# A nanobody against a DUF4325 domain

Our target was a DUF4325 domain-containing protein from Flavobacteriales. The site combined a strand, a helical face and a nearby loop.

Target sequence: MEINLGDFKNSYSSVFTGRPQGKLARQKLNLDKIDNSSEVIYVIIPDGVSSINPSFFLGLFFDSYKKLKDKFNTKYKFKFLSNNPETINVLQENINDALRNAHNSVNVDFNNLFKL

Starting nanobody: QVQLVESGGGLVQPGGSLRLSCAASGFTFSYFSMNWYRQVPGQGLEWVTSISMFGSTSYADSVKGRFTVSRDNPKSTVSLQMNSLKPEDTGVYYCMASGMTVELGDHWGQGTQVTVSS

Predicted structure:
């Protein structure tokens, strides 16, 4: 199953940014229902995107990451339509940084709950 | 060129221990979840354990409490400590790297033999 993030990009911007925009995209894609399925989801990053801000990524996927934890990267795979290797490298760094942020946020909440 | 090379297999008696290692090259190791699979004689390929990009681990029920997976990102290695080995653990053990993106792909090692026998 594929989801294309191009539907949620501002037409004059090459950047995905903003946690509210990510949460709106989550609602429109119905990811809460999709997260209950066994299907692998291919997340398509359209050509012309130069970066993905962690805030947008967390708005879209933090609740999925919190639910799926170490199964997130089995459930969701990212695919780039760009043919530019430098753009692909930047976007991979953006996704890696956003996944690290999600991972750290889940673990910080757990630790604070139990007061270490 | 992408490579995964397993080592550390061998013959061991029941109750013994082995430490497998998988050395990775030709890709950005920190962008991959690392996995161990085994081919057990007379059975299909079986998932054994995984370690995520950020160090979270999961184990098949048959190996929980006996096996420990770890990764060393600076050295681009994943290790599998196998304790309290049983004859049922006999098989060819494969290291597998699963990329977070389609462009990174999935990669398999050639395998290392583990034999648990008296």

Structures and changes in binding were all predicted by computer, and none was checked by measurement. Residues are numbered sequentially along each chain, without an antibody numbering scheme.

At the start, the nanobody's CDR3 ran along the target's strand from K77 to F80 and reached the helix at Q92 and N96. CDR1 also touched that helix, and CDR2 met it farther along. Each variant was made from the best design so far, which I'll call the template, and compared with it. Mutations always refer to the nanobody.

## The loops facing the helix

First came F54L, and predicted binding dropped sharply. This CDR2 phenylalanine had rested against the target's L99, R100 and H103, and with leucine there was no reliable model of the complex. Leucine is also hydrophobic, so the broad, flat ring may have been what mattered.

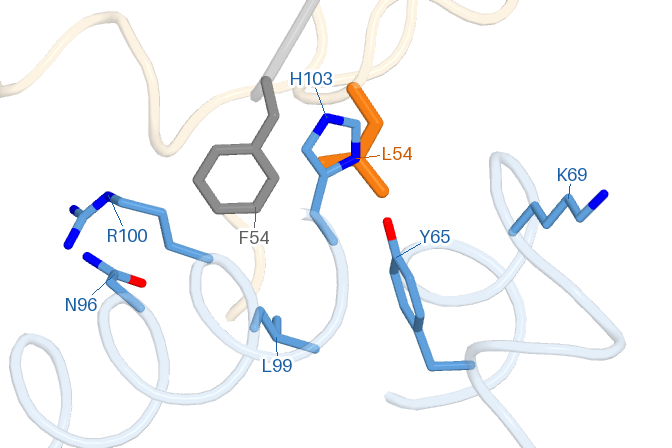
F54L near the target's L99, R100 and H103, with the old side chain gray, the new one orange and target residues blue. These views use one predicted model apiece and draw its polar contacts as dashes; the description keeps to bonds found in a majority of the models.

With Y31Q in CDR1, modelled binding came out far weaker than for the template. Tyrosine had lain against the target's N96, and the glutamine variant found no convincing placement. A flexible amide was perhaps a poor substitute for an aromatic surface.

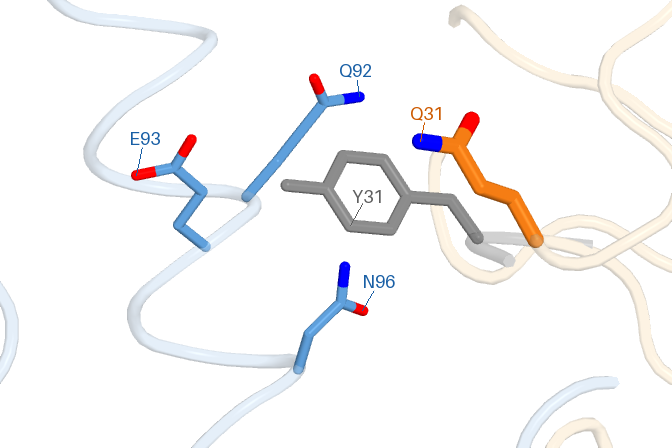
Y31Q beside the target's Q92, E93 and N96.

Y31T/M100I/T101I seemed to diminish predicted affinity greatly. It replaced the ring on the target's N96, the methionine against Q92 and N96, and the hydroxyl bonded to Q92. No dependable complex emerged, and we couldn't blame any single mutation.

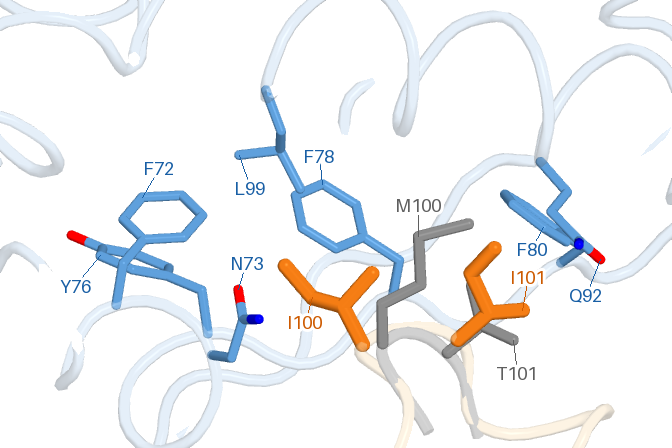
M100I and T101I near the target's F78, F80, Q92 and L99.

Next was F54N/S56K/T101S, and binding fell steeply in the model. It removed the CDR2 ring, trimmed a CDR3 threonine and put lysine where serine had grazed the target's D70 and H103. The pose was uncertain, though losing the ring could have been enough, given F54L.

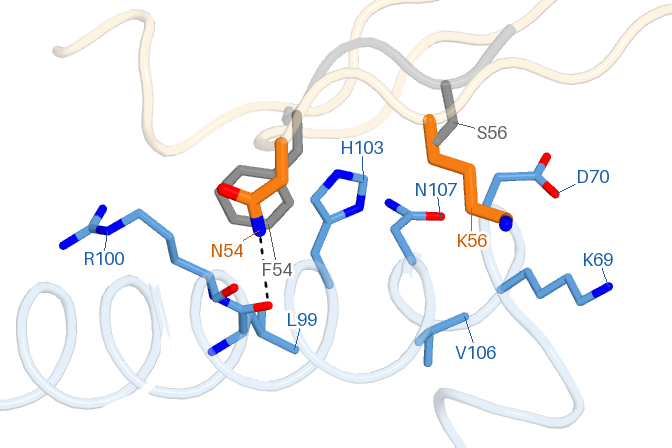
F54N and S56K near the target's K69, D70, R100 and H103.

## CDR3 between strand and helix

With S98Y, predicted binding came out weaker. Serine had hydrogen-bonded to the target's K77. The nanobody now bound in a different pose, its tyrosine touching the target's P54 and L58 and bonding to N101. The original arrangement may have had no room for a large side chain.

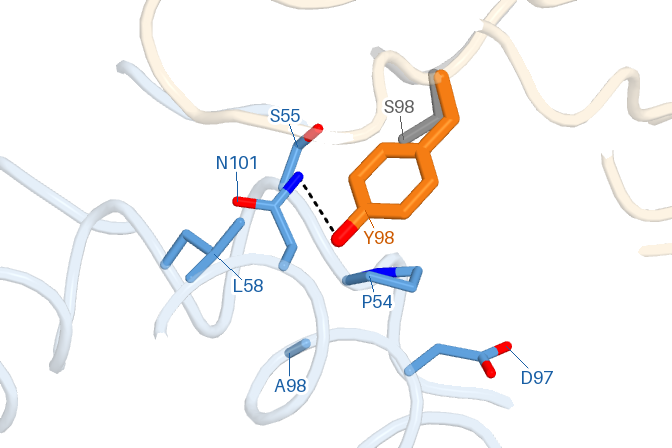
S98Y near the target's P54, L58 and N101, with the old binder laid onto the new pose.

T101V appeared to reduce affinity in the model. Valine is shaped like threonine and still touched the target's F80 and Q92, but it lost the contact with F78 and the hydrogen bond to Q92. Elsewhere, the nanobody's S98 let go of K77 and its M100 shifted from the helix to F72. The hydroxyl may have helped seat the loop.

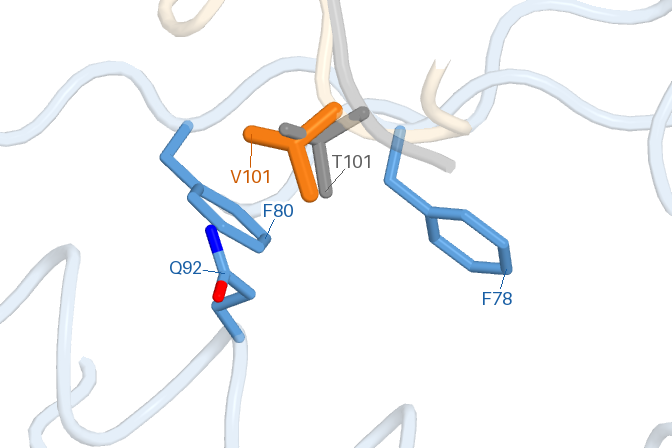
T101V among the target's F78, F80 and Q92.

Then we had T101N, and computed binding dropped a long way. The threonine's seat among the target's F78, F80 and Q92 gave way to an unresolved pose. Asparagine can form hydrogen bonds, so polarity alone was apparently insufficient.

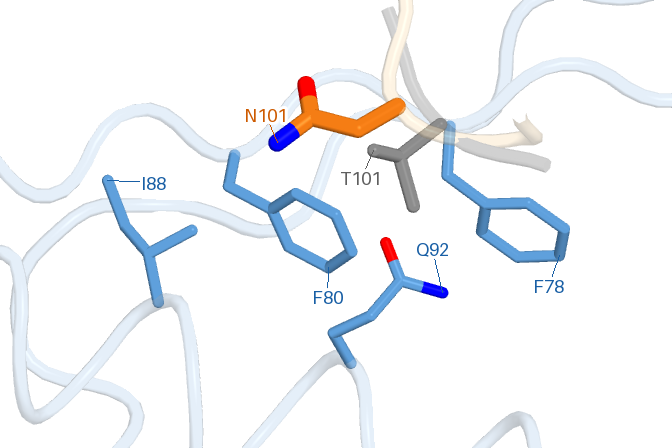
T101N near the target's F78, F80, I88 and Q92.

## The core and its rim

With S52T/S58E/L104W, predicted binding was much weaker than the template's. Both serines had skirted the target's D70, and the leucine had leaned on Q92. The complex couldn't be placed reliably. Glutamate near aspartate might repel, and tryptophan might crowd the edge, but neither was tested alone.

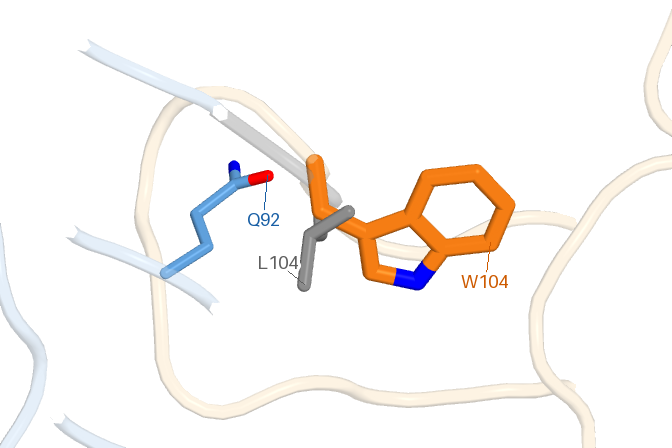
L104W beside the target's Q92.

M100F seemed to enhance predicted affinity greatly, and it became the template. Methionine had touched the target's Q92 and N96. Phenylalanine kept both, reached I95 and L99, and made a backbone hydrogen bond with F78, while the nanobody's S56 settled against D70. I read this as a rigid ring covering the helix's hydrophobic patch and holding CDR3 against the strand.

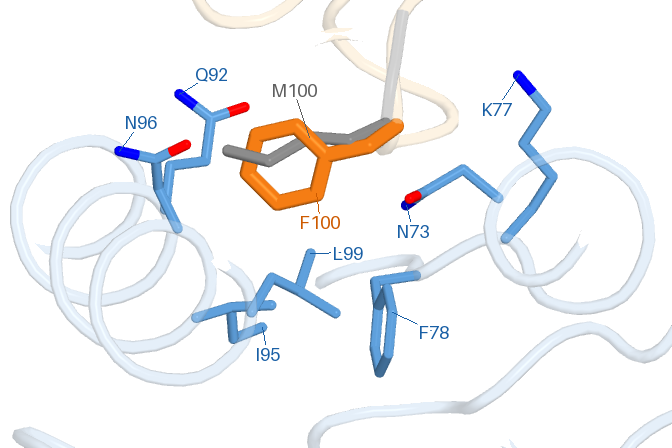
M100F with the target's F78, Q92, I95, N96 and L99.

We tried S52N/F100K/L104Q, and modelled binding fell heavily. In the template, S52 had bonded to the target's D70, F100 had covered the helix, and L104 had touched Q92. The variant gave no trustworthy pose. A charge on the hydrophobic patch was a plausible culprit, though not an isolated one.

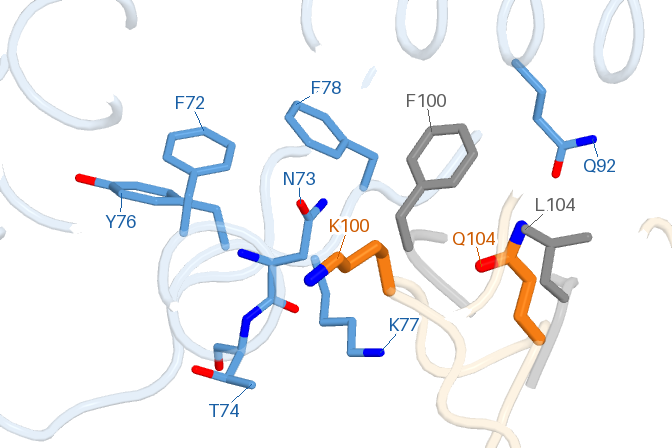
F100K and L104Q near the target's K77, F78 and Q92, with the variant laid onto the earlier design's pose.

With S56N/S98A/T101S, predicted binding came out stronger, and all three were carried forward. Position 56 left the target's D70 to touch K69 and hydrogen-bond with H103. Position 98 traded its bond to K77 for a backbone bond to N73. Serine at 101 kept the bond to Q92 and the contacts with F78 and F80.

The nanobody's S33, W47 and S50 also met the target's N73, K71 and D70, respectively, although its E103 lost touch with K79. Smaller CDR3 side chains may have let the surfaces close up, but the credit belonged to the set.

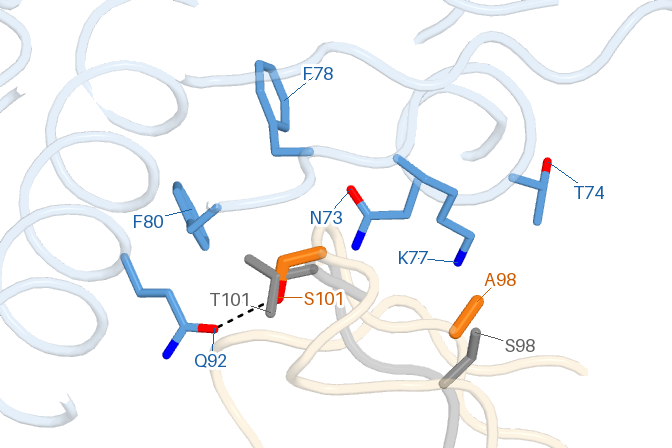
T101S and S98A near the target's N73, K77, F78, F80 and Q92.

S101Q seemed to diminish modelled affinity severely. Glutamine still bonded to the target's Q92 and touched F80, but lost F78. The nanobody's F100 also came off N96, and its E103 stopped packing against F80 and I88. The longer side chain probably displaced its neighbours, suggesting that the hydrogen bond had to come from something short.

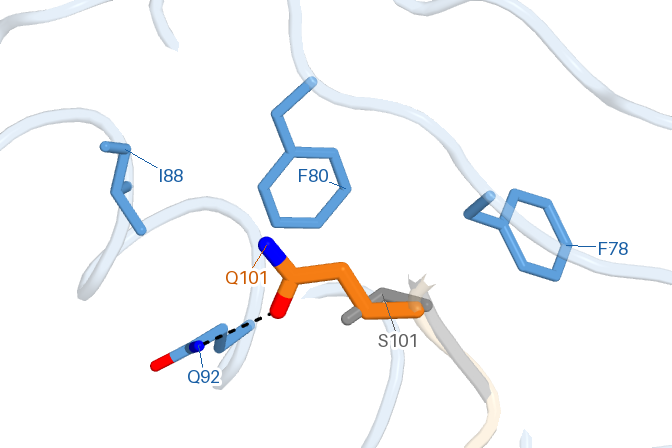
S101Q among the target's F78, F80, I88 and Q92.

Next came L104F, and predicted binding dropped sharply. Like leucine, phenylalanine touched only the target's Q92. The nanobody's F100 and V102 gained strand contacts, but S101 lost its packing on F78 and F80, and E103 its packing on F80. The extra bulk may have distorted the loop.

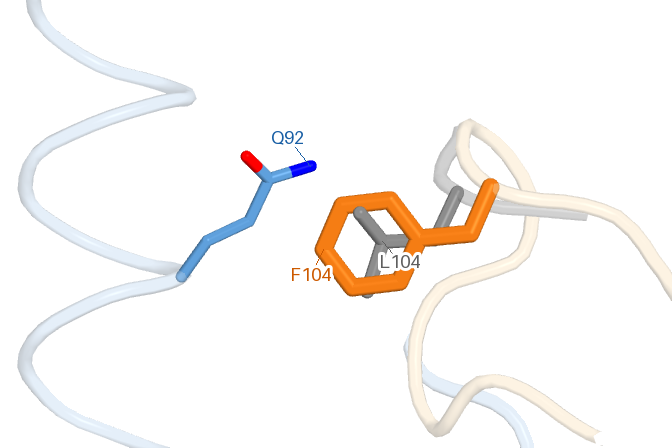
L104F beside the target's Q92.

With F54L/N56K/L104V, computed binding came out far weaker, and the pose was unreliable. The variant removed the ring on the helix, replaced the asparagine bonded to the target's H103 with a positive charge near K69, and shortened the side chain at Q92. F54L had already been costly alone, so we learned little about the other two.

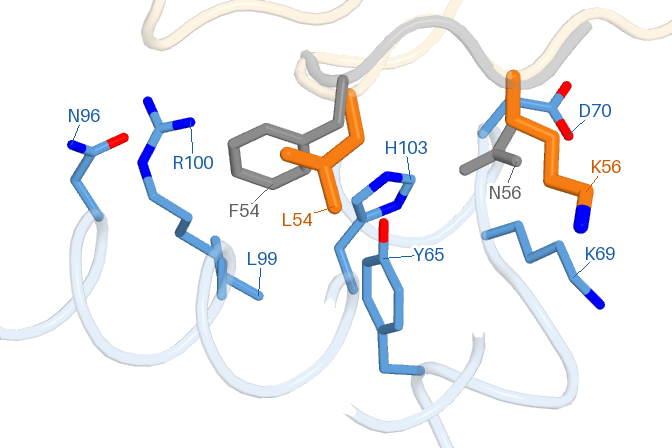
F54L and N56K near the target's K69, L99, R100 and H103, with the variant laid onto the earlier design's pose.

## CDR2 at the target's loop

S52G appeared to enhance affinity in the model, and it joined the template. Serine had pressed against the target's D70, whereas glycine only brushed it. The contacts didn't explain the gain, though glycine may have eased crowding or freed the backbone.

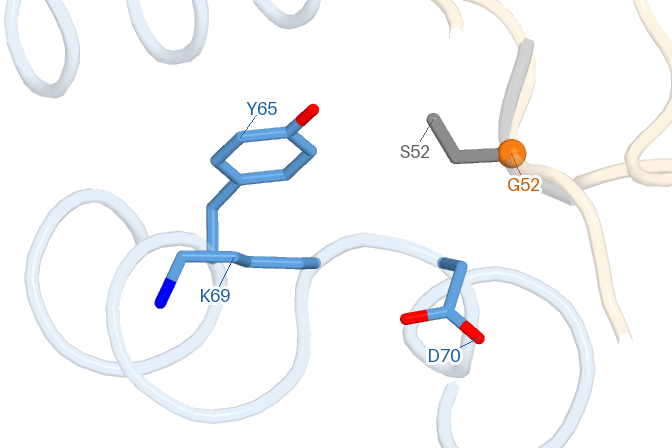
S52G near the target's Y65, K69 and D70.

We tried T57S, and predicted binding held about steady. Either residue only grazed the target's D70, so the methyl group probably contributed little. The nanobody's Y31 gained a backbone bond to N73, but the template stayed unchanged.

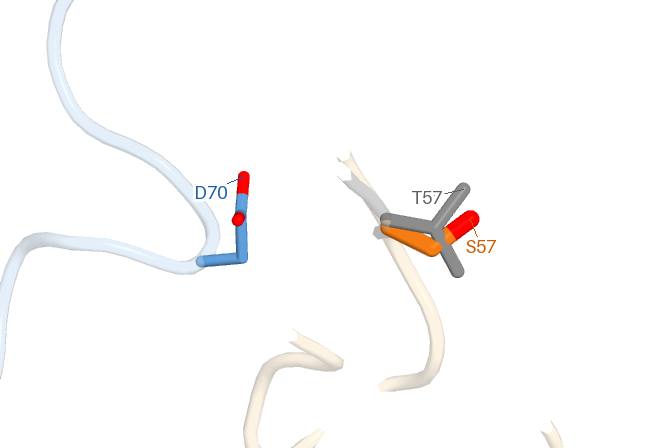
T57S beside the target's D70.

With S58N, modelled binding came out about equal to the template's, and serine was retained. Its hydrogen bond to the target's D70 gave way to glancing contacts with D70 and K71, while the bond from the nanobody's Y31 to N73 appeared again. The lost bond was perhaps dispensable, or offset.

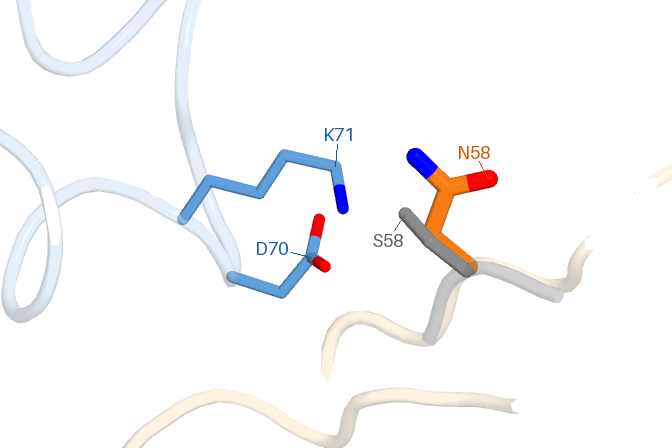
S58N beside the target's D70 and K71.

## CDR3 along the strand

A98L seemed to cut predicted affinity drastically. Alanine had nestled against the target's N73 and bonded to it through the backbone, while leucine left no credible pose. As with tyrosine here, the likely problem was size.

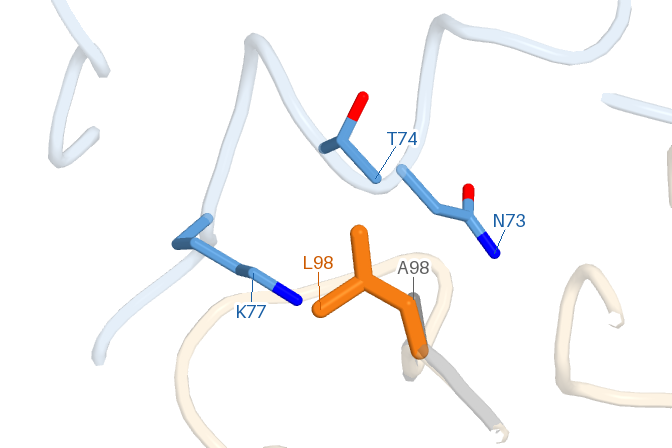
A98L near the target's N73, T74 and K77, with the variant laid onto the earlier design's pose.

We tried F54T/S101Y/V102D, and binding fell steeply in the model, with no dependable complex. It removed the CDR2 ring and put a bulky residue in the serine's seat. It also placed a charge where valine had touched the target's Y42 and K79 and paired with F78's backbone. Any of these could have contributed.

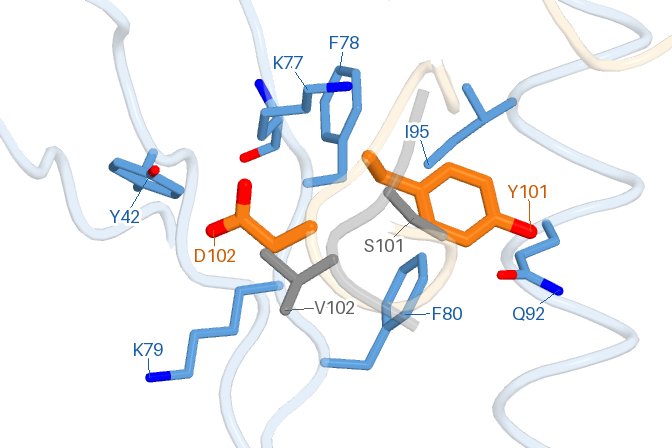
S101Y and V102D near the target's Y42, F78, K79, F80 and Q92, with the variant laid onto the earlier design's pose.

## The whole interface

The best design carried S52G/S56N/S98A/M100F/T101S. It had a confidently modelled interface and was predicted to bind far better than the starting nanobody.

Final nanobody: QVQLVESGGGLVQPGGSLRLSCAASGFTFSYFSMNWYRQVPGQGLEWVTSIGMFGNTSYADSVKGRFTVSRDNPKSTVSLQMNSLKPEDTGVYYCMAAGFSVELGDHWGQGTQVTVSS

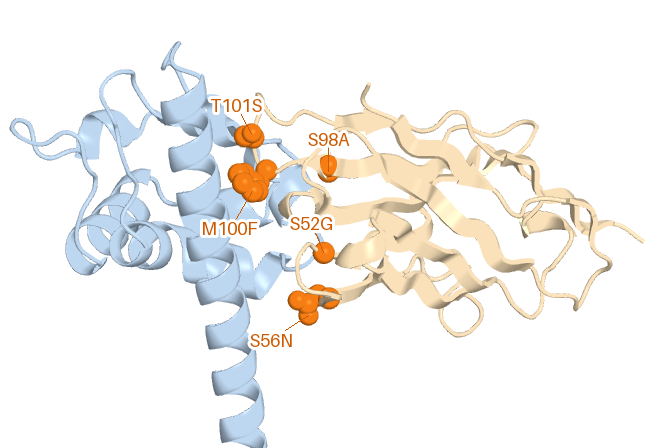
The final complex, with the target pale blue, the nanobody pale orange and side chains that differ from the start as orange spheres.

So what did this target want? The predictions favored a CDR3 bonded along the target's K77 to F80 strand through the nanobody's G99, F100, V102 and E103, with its D106 forming a salt bridge to K77. They also favored aromatic side chains on the helix: the nanobody's F100 over I95 and L99, F54 against L99, R100 and H103, and Y31 on N96.

Beside those rings, small residues fared best: alanine or serine at nanobody position 98, serine or threonine bonding to the target's Q92 from 101, and glycine at 52. Leucine suited 104. Asparagine at 56 reached the target's H103, although it was never tested alone, and positions 57 and 58 tolerated modest polar swaps.

The predictions argued against giving up the rings, adding bulk at 98, 101 or 104, or dropping the hydroxyl at 101. New charges appeared only in combinations, all of which fared poorly, so they earned caution without a separate verdict.